Target, an archaeal peptidyl-prolyl cis-trans isomerase (possibly one domain of it): MPIKKGDKIKVEYTGTLEDGKVFDTSEGKPPLEFEVGAGKIIKGFDDAVIGMEKGQEKEIKLEPKDAYGDPNPQLVKKVPKDKLPQGQDPKPGMVLALGTPDGQQIPARITEVGDNDITIDLNHPLAGKTLTFKIKVV
Starting binder, a nanobody: QVQLVESGGGLVQPGGSLRLSCAASRSISRLDSAGWYRQAPGKERESVASHFYGGVIYYADSVKGRFTISRDNAKNTVYLQMNSLKPEDTAVYYCTTSQILYTDESWGQGTQVTVSS

Structure prediction before any mutation:
């Protein structure tokens, strides 16, 4: 029977970036299980499984709006180097843990190192990325 | 549904040790993050330890040197080793994950840790 909104399904998948690198896969792991259309899975993936049947495979390409969105420029910030933990040598590509005013901790990626500050990016690591998924309903 | 089930809490004397486990229903990938929060009675929930994507680890100042977060990806499990426990560590400890494909963080039900002199 074709998959419809409200169905609880299992899928195998492999996700790749535009350069062909795998960013996530269910291979060697339990299949992804979710309720279709419940808003718990990124929109483009959730939408793509509607109408598929068990055993069917599909390849989809999701632009940022259907995946993790465009990068938000307000989530790119400059931080003074003297606020970094002692003994750190900041380099582009490093990830830091930052405290928020409400007591949470969030990851931040260094994108640029200046003389007296660093530029950090608080966006999701896949924001702005076009994602390709191979999906198989199991 | 990512389901998170914490275990390993209990009553322990000051100076003792406990190891908390958090079993996840879905594999934890390298772009996923996981962490532990705690909430004592009458207090706000606070971050204790986090294992973020990119391999970066955070510890609250109050637990540095005493607690160790780790992941066993083969078992889909996140651990919190708690050594040299103090009465101030008494709280409900919650596991969290932020996993690729899911839109929201997942939270466990919590496990009670009581350190009683």
């Amino acid at each position: 029977m074709p998959i419809k909104k409200g169905d609880k399904i299992k899928v195998e998948y492999t996700g790749t970036l535009e350069d062909g690198k795998v960013f996530d896969t269910s291979e060697g792991k339990p299949p992804l299980e979710f309720e279709v259309g419940a808003g718990k899975i990124i929109k483009g993936f959730d939408d793509a499984v509607i109408g598929m049947e068990k055993g069917q495979e599909k390849e989809i390409k999701l632009e940022p709006k259907d995946a993790y969105g465009d990068p938000n420029p307000q989530l790119v910030k400059k931080v003074p180097k003297d606020k970094l933990p002692q003994g750190q040598d900041p380099k582009p590509g490093m990830v830091l843990a930052l405290g928020t005013p409400d007591g949470q901790q969030i990851p931040a990626r260094i994108t640029e190192v200046g003389d007296n500050d660093i530029t950090i990016d608080l966006n999701h690591p896949l924001a702005g990325k076009t994602l390709t998924f191979k999906i198989k309903v199991v | 549904q990512v389901q998170l089930v914490e275990s390993g809490g209990g009553l322990v004397q000051p100076g003792g040790s406990l190891r908390l486990s958090c079993a996840a229903s879905r594999s934890i990938s390298r772009l996923d993050s996981a962490g532990w929060y705690r909430q004592a009675p009458g207090k706000e929930r606070e971050s204790v330890a986090s294992h973020f994507y990119g391999g970066v680890i955070y510890y609250a100042d109050s637990v540095k040197g005493r607690f160790t977060i780790s992941r066993d990806n083969a078992k889909n499990t996140v651990y919190l080793q708690m050594n040299s426990l103090k009465p101030e560590d008494t709280a409900v400890y919650y596991c969290t994950t932020s996993q690729i494909l899911y839109t929201d963080e997942s939270w466990g039900q919590g496990t009670q840790v009581t350190v009683s002199s």

The target is an enzyme that helps proline peptide bonds switch between cis and trans. Residues are numbered sequentially along each chain shown, so the nanobody numbers follow no antibody scheme. Every structure here is computed, and each change in binding reflects how a structure prediction model scores that variant's interface; nothing is measured.

The starting nanobody meets the target with all three of its loops. In CDR3, the binder's Leu101 sits among the target's Tyr13, Ile42, Phe45 and Phe133, while its Ile100 lies against Phe23 and Asp24, and its Thr103 reaches the loop at Gly39 and Lys40. In CDR2, binder residues Phe52, Tyr53, Val56 and Tyr58 cover a strand surface running from Val95 to Ala97 and from Gln105 to Pro107. In CDR1, the binder's Arg26 hydrogen-bonds to the target's Tyr13 and forms a salt bridge with Asp24. The site is therefore largely nonpolar, with charged residues around it.

Trial 1 is Y58H, in CDR2. In silico, the variant's affinity is on par with that of the incumbent, the starting design, which stays. Tyr58 rests on the target's Ala97 and Gln105. His58 keeps both contacts and adds a hydrogen bond to Gln105, but the smaller ring probably gives up about as much contact surface as the new bond repays.

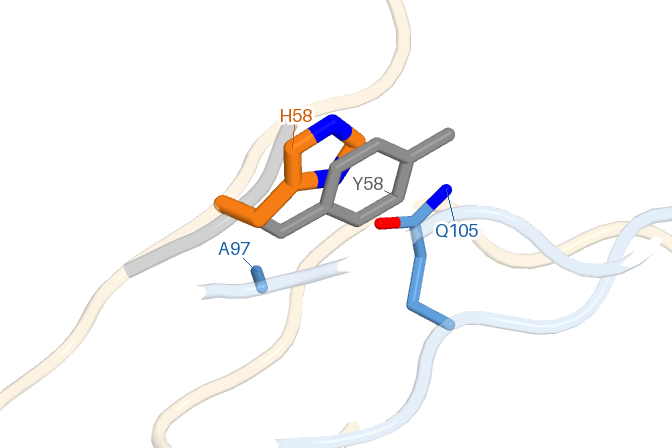
Close-up of Y58H beside the target's Ala97 and Gln105, with the old side chain in gray, the new one in orange and the target residues in blue. Only one of the repeated predictions is pictured each time, with dashes for its possible hydrogen bonds; the text goes by what most predictions agree on, which may be fewer bonds.

Trial 2 is D104E, at the end of CDR3. Our calculations indicate that it is neutral toward complex formation, and the incumbent is kept. Asp104 only grazes the target's Lys40, whereas the longer Glu104 forms a salt bridge with it. Such a bridge at an exposed edge often adds little, since both charges must shed water to meet.

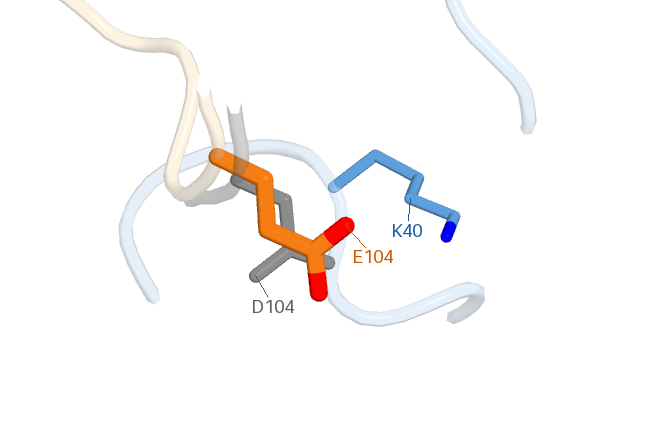
Close-up of D104E beside the target's Lys40.

Trial 3 is Y53D, in CDR2. Under this substitution, predicted binding to the target is worse, and Asp53 is dropped. Tyr53 lies across the target's Val95, Pro107 and Pro125. Asp53 leaves only marginal contact with Arg109 and Pro125. A small, charged side chain is likely a poor replacement for an aromatic ring on a surface of valine and prolines, even with an arginine nearby.

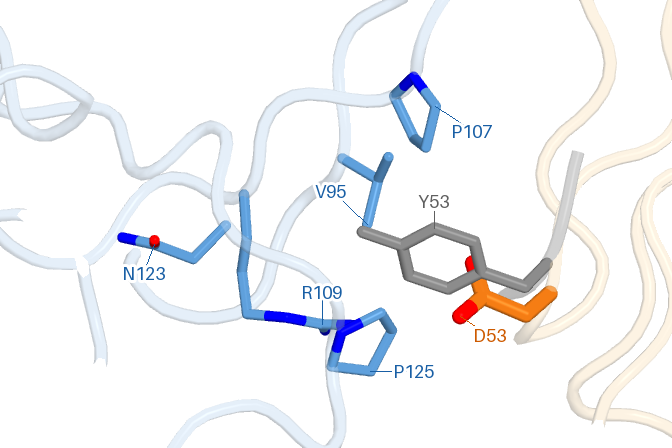
Close-up of Y53D beside the target's Val95, Pro107, Arg109, Asn123 and Pro125.

Trial 4 is L101V, in the middle of CDR3. In this variant, the binder's hold on the target is predicted to be weaker, so Leu101 remains. Val101 keeps the backbone hydrogen bonds to the target's Ile42 and Tyr68 and still touches Tyr13, Ile42, Phe45 and Phe133, as well as Leu32 and Ile41. The contact list does not show the loss; a plausible reason is that the shorter side chain fills the nonpolar pocket less completely.

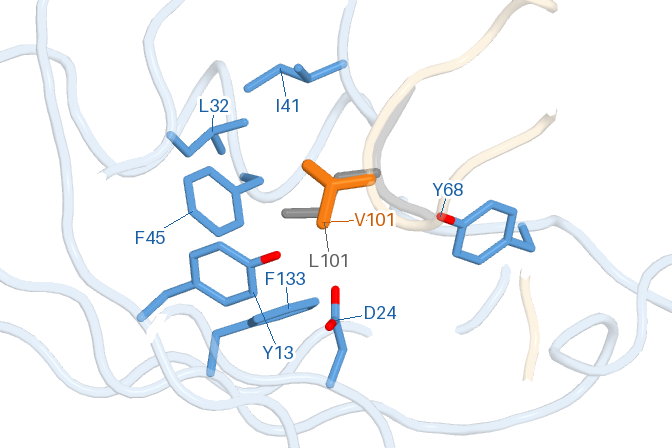
Close-up of L101V beside the target's Tyr13, Asp24, Leu32, Ile41, Phe45, Tyr68 and Phe133.

Trial 5 is S27Y, in CDR1. The variant is computed to engage the target as strongly as the incumbent does, and it is not adopted. Ser27 touches only the target's Lys29. Tyr27 adds hydrogen bonds to Tyr13, Asp24 and the backbone of Thr25, and also lies against Thr25. That these extra contacts bring no predicted gain suggests that the cost of ordering a large side chain and stripping its water offsets them.

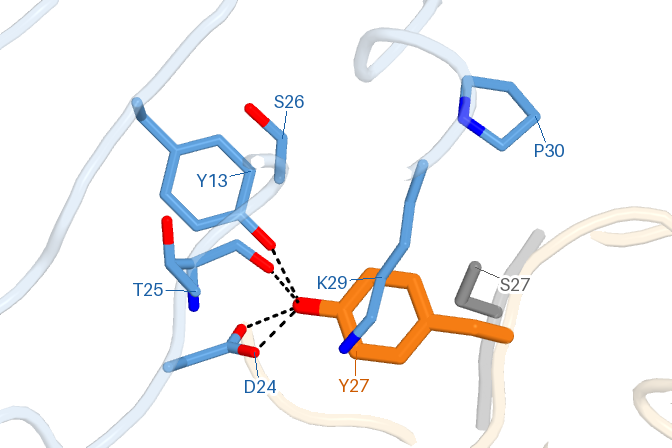
Close-up of S27Y beside the target's Tyr13, Asp24, Thr25, Ser26, Lys29 and Pro30.

Trial 6 is Y53W, a return to the position of trial 3. Taken alone, this variant may well bind the target as tightly as the incumbent, by prediction, and Tyr53 stays. Trp53 covers the same Val95, Pro107 and Pro125, while the neighboring Tyr58 loses its contact with Ala97. One broad aromatic ring seems to serve here about as well as another.

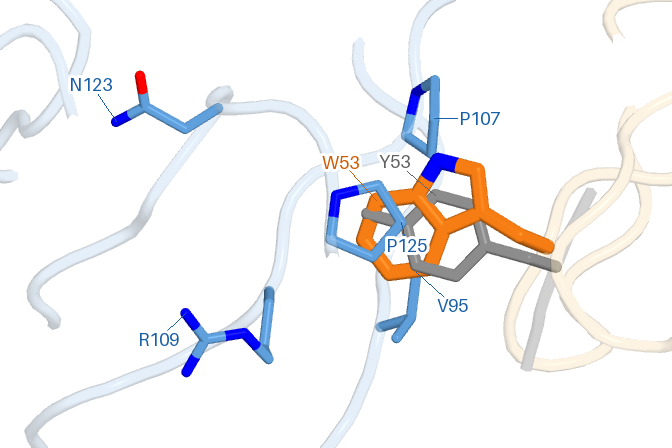
Close-up of Y53W beside the target's Val95, Pro107, Arg109, Asn123 and Pro125.

Trial 7 is F52V, in CDR2. In silico, its affinity declines relative to the incumbent, and Phe52 is retained. Phe52 covers the target's Ala97, Gln105, Ile106 and Pro107. Val52 keeps no lasting contact with the target, most likely because it is too short to reach. The salt bridge between the binder's Arg26 and the target's Asp24 also disappears, so the decline may not be purely local.

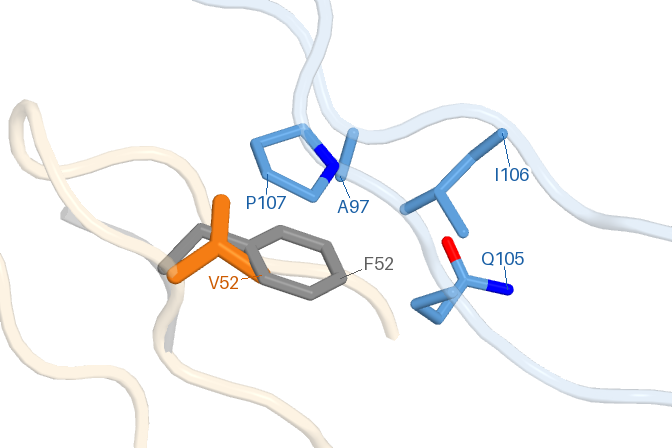
Close-up of F52V beside the target's Ala97, Gln105, Ile106 and Pro107.

Trial 8 is I28F, in CDR1. Our calculations indicate that it favors complex formation with the target, and Phe28 is carried forward in the new incumbent. Ile28 has no lasting contact with the target; with Phe28, the residue's backbone hydrogen-bonds to the target's Lys29. The ring itself gains no listed contact, so the contacts only partly explain the improvement.

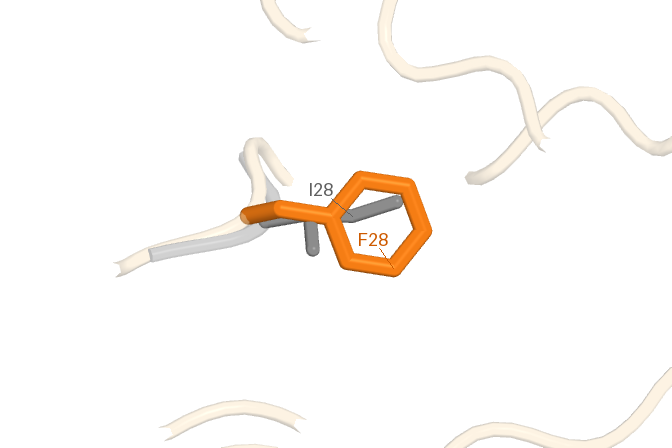
Close-up of I28F, with no target residue close enough to be drawn.

Trial 9 is Y58G, at the position of trial 1 but now alongside Phe28. Under this substitution, predicted binding to the target is better, and Gly58 joins the incumbent. Tyr58 touches Gln105 in this background; Gly58, with no side chain, merely brushes Ala97 and Gln105. Elsewhere, the binder's Ser47 now meets Gln104 and Ile100 meets Phe23, although Phe28 loses its backbone bond to Lys29 and Arg26 comes near that same lysine, a like charge. Removing the bulky ring may let neighboring parts of the binder settle closer.

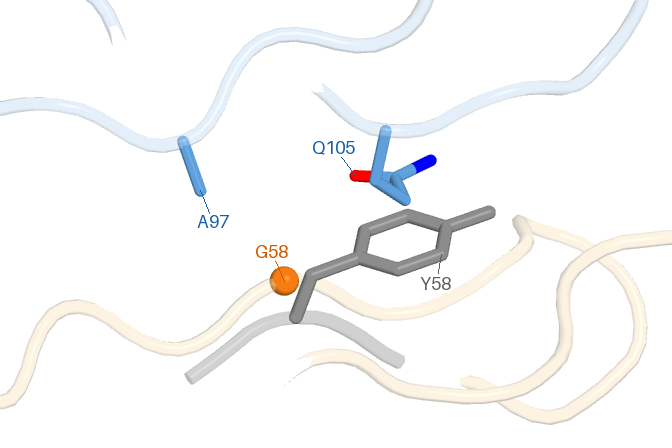
Close-up of Y58G beside the target's Ala97 and Gln105.

Trial 10 is F52L, a milder change than the valine of trial 7. In this variant, the binder's hold on the target is predicted to be unchanged, and Phe52 stays. Leu52 still covers Ala97, Ile106 and Pro107, losing only Gln105, while Ser47 and Ile100 lose their contacts with Gln104 and Phe23. Leucine is apparently long enough to keep most of the nonpolar contact that valine cannot.

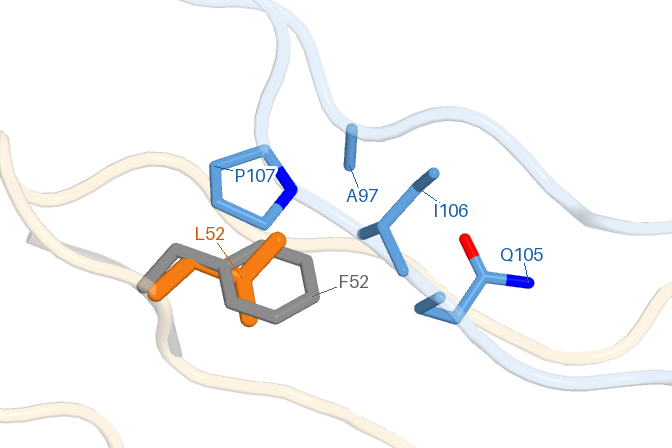
Close-up of F52L beside the target's Ala97, Gln105, Ile106 and Pro107.

Trial 11 is I57T, in CDR2. The variant is computed to engage the target more strongly than the incumbent does, and Thr57 is carried forward. Both Ile57 and Thr57 just graze Ala97; the one listed gain is nearby, where the binder's Ser50 now touches Gln105. That is thin evidence for a cause. A polar side chain may simply suit this mostly uncovered spot better than a greasy one.

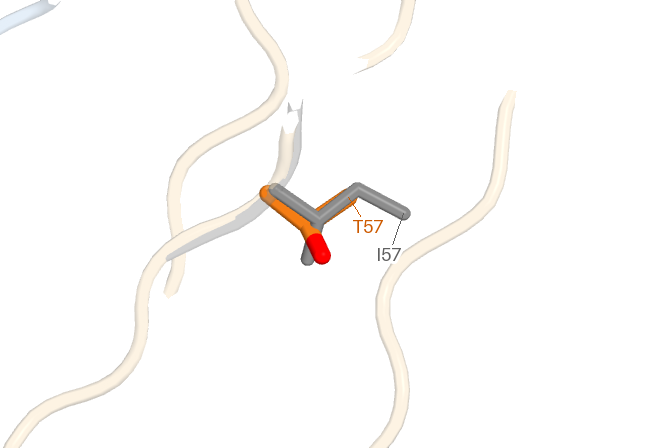
Close-up of I57T, with no target residue close enough to be drawn.

Trial 12 is R26F, in CDR1. Taken alone, this variant may well bind the target less tightly than the incumbent, by prediction, and Arg26 is kept. Arg26 hydrogen-bonds to the target's Tyr13, though it sits near the like-charged Lys29. Phe26 escapes that repulsion but makes no lasting contact of its own. Losing the polar bond probably matters more than relieving the charge clash.

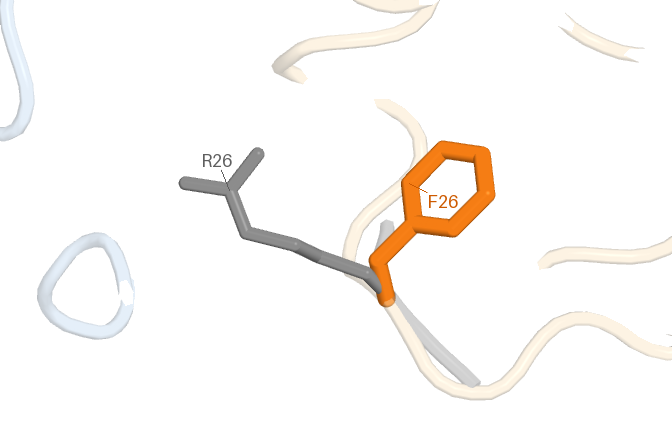
Close-up of R26F, with the old binder laid onto the new pose and no target residue close enough to be drawn.

Trial 13 is T103R, in CDR3. In silico, its affinity is on par with the incumbent's, and Thr103 stays. Thr103 hydrogen-bonds to the backbone of the target's Gly39 and Lys40. Arg103 gives up those side-chain bonds but keeps the backbone pairing with Lys40 and extends its contact to Ile42. The added reach probably compensates for the lost bonds, despite the positive charge near Lys40.

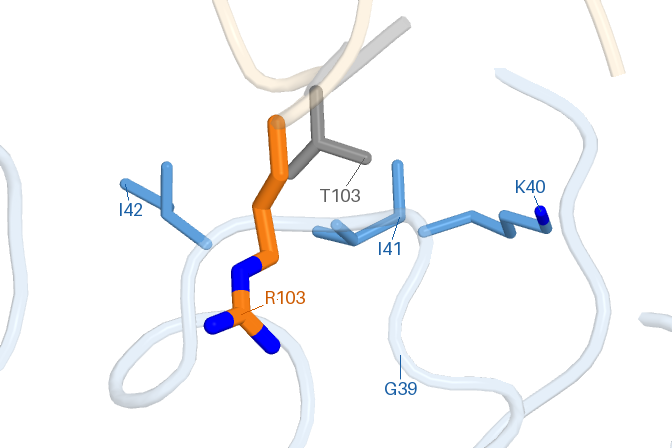
Close-up of T103R beside the target's Gly39, Lys40, Ile41 and Ile42.

Trial 14 is I100D, in CDR3. Our calculations indicate that it disfavors complex formation with the target, and Ile100 remains. Ile100 lies against Phe23 and Asp24. Asp100 gains a hydrogen bond to Tyr68 but loses Phe23 and puts a negative charge beside the negative Asp24, which likely outweighs the new bond.

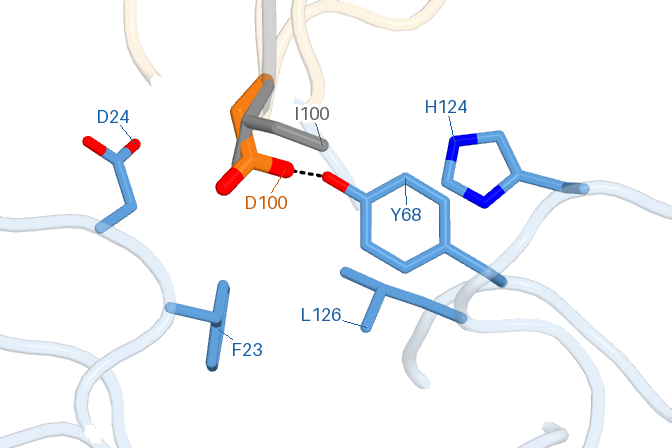
Close-up of I100D beside the target's Phe23, Asp24, Tyr68, His124 and Leu126.

Trial 15 is I100H, at the same position. Under this substitution, predicted binding to the target is unaffected, and the incumbent stands. His100 keeps Phe23 and Asp24 and adds hydrogen bonds to Asp24 and Tyr68, while the binder's Leu101 loses Phe45 and Ser50 loses Gln105. The local gains and the losses elsewhere seem to cancel.

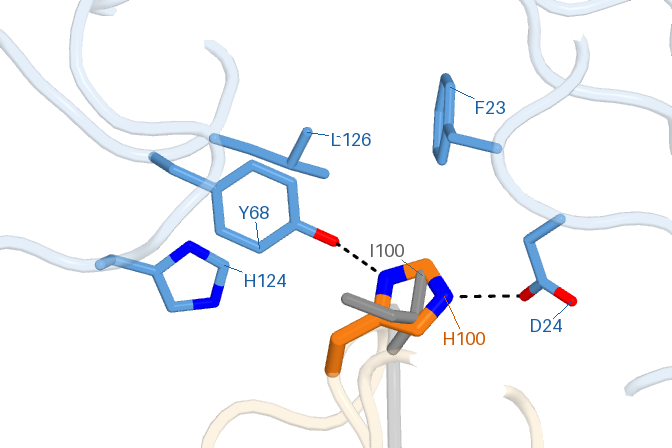
Close-up of I100H beside the target's Phe23, Asp24, Tyr68, His124 and Leu126.

Trial 16 is F28Q, revisiting the substitution of trial 8. In this variant, the binder's hold on the target is predicted to be unchanged, and Phe28 stays. Phe28 by now only skims Lys29, and Gln28 has no lasting contact. The binder's Gln1 gains a backbone pairing with Glu33, while Ser27 loses Lys29. With so little contact from either side chain, an aromatic ring does not appear essential here.

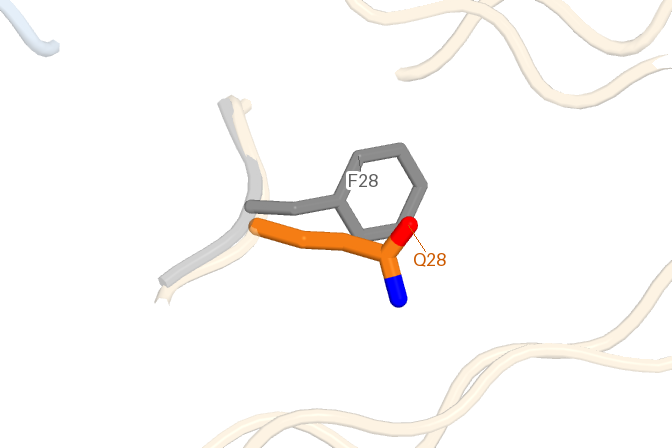
Close-up of F28Q, with no target residue close enough to be drawn.

Trial 17 is I100K. The variant is computed to engage the target far less strongly than the incumbent does, and Ile100 is kept. Lys100 touches Phe23, Asp24 and Leu126 and even forms a salt bridge with Asp24, so the local contacts do not explain so large a drop. One possibility is that placing a full charge against Phe23 and Leu126 costs more than the bridge returns.

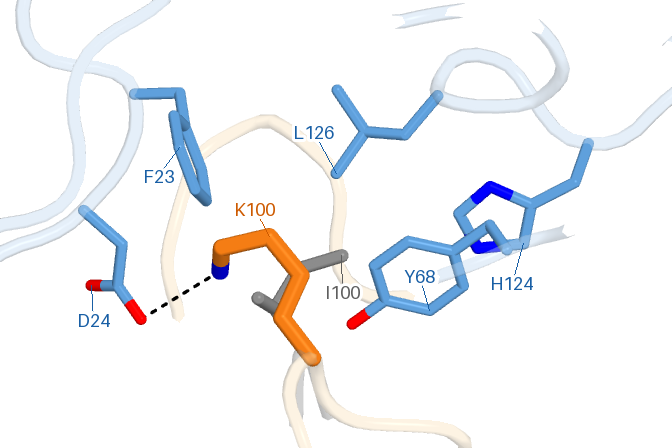
Close-up of I100K beside the target's Phe23, Asp24, Tyr68, His124 and Leu126.

The overall best is the starting nanobody with I28F, Y58G and I57T, predicted to bind far better than the start: QVQLVESGGGLVQPGGSLRLSCAASRSFSRLDSAGWYRQAPGKERESVASHFYGGVTGYADSVKGRFTISRDNAKNTVYLQMNSLKPEDTAVYYCTTSQILYTDESWGQGTQVTVSS

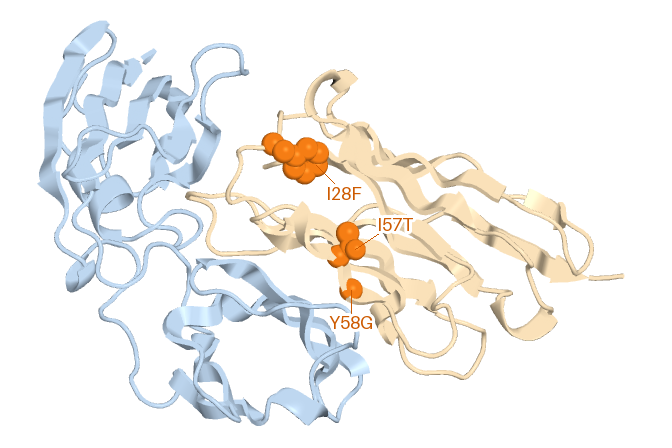
The whole final complex, with the target in pale blue, the binder in pale orange and the side chains that differ from the start as orange spheres.

For this target, the predictions favor a nonpolar core with selective polar contacts around it. Position 101 wants leucine, since even valine is predicted to cost binding in the pocket of Tyr13, Ile42, Phe45 and Phe133. Position 52 needs reach over Ala97, Ile106 and Pro107: phenylalanine or leucine, not valine. Position 53 suits a broad aromatic, tyrosine or tryptophan, over Val95, Pro107 and Pro125, and not aspartate. Position 100 accepts isoleucine or histidine, but aspartate and especially lysine are best avoided, even where a bond to Asp24 or Tyr68 looks attractive.

Around that core, arginine at 26 is favored over phenylalanine for its bond to Tyr13. Positions 27, 103 and 104 tolerate the changes tried, so new hydrogen bonds or salt bridges there should not be counted on for gains. At 58, glycine is favored over tyrosine once Phe28 is present, while histidine merely matched tyrosine without it. Threonine is favored over isoleucine at 57, and phenylalanine over isoleucine at 28, where glutamine does as well as phenylalanine in the final background. The reasons at 28 and 57 remain uncertain, because neither side chain has much contact with the target.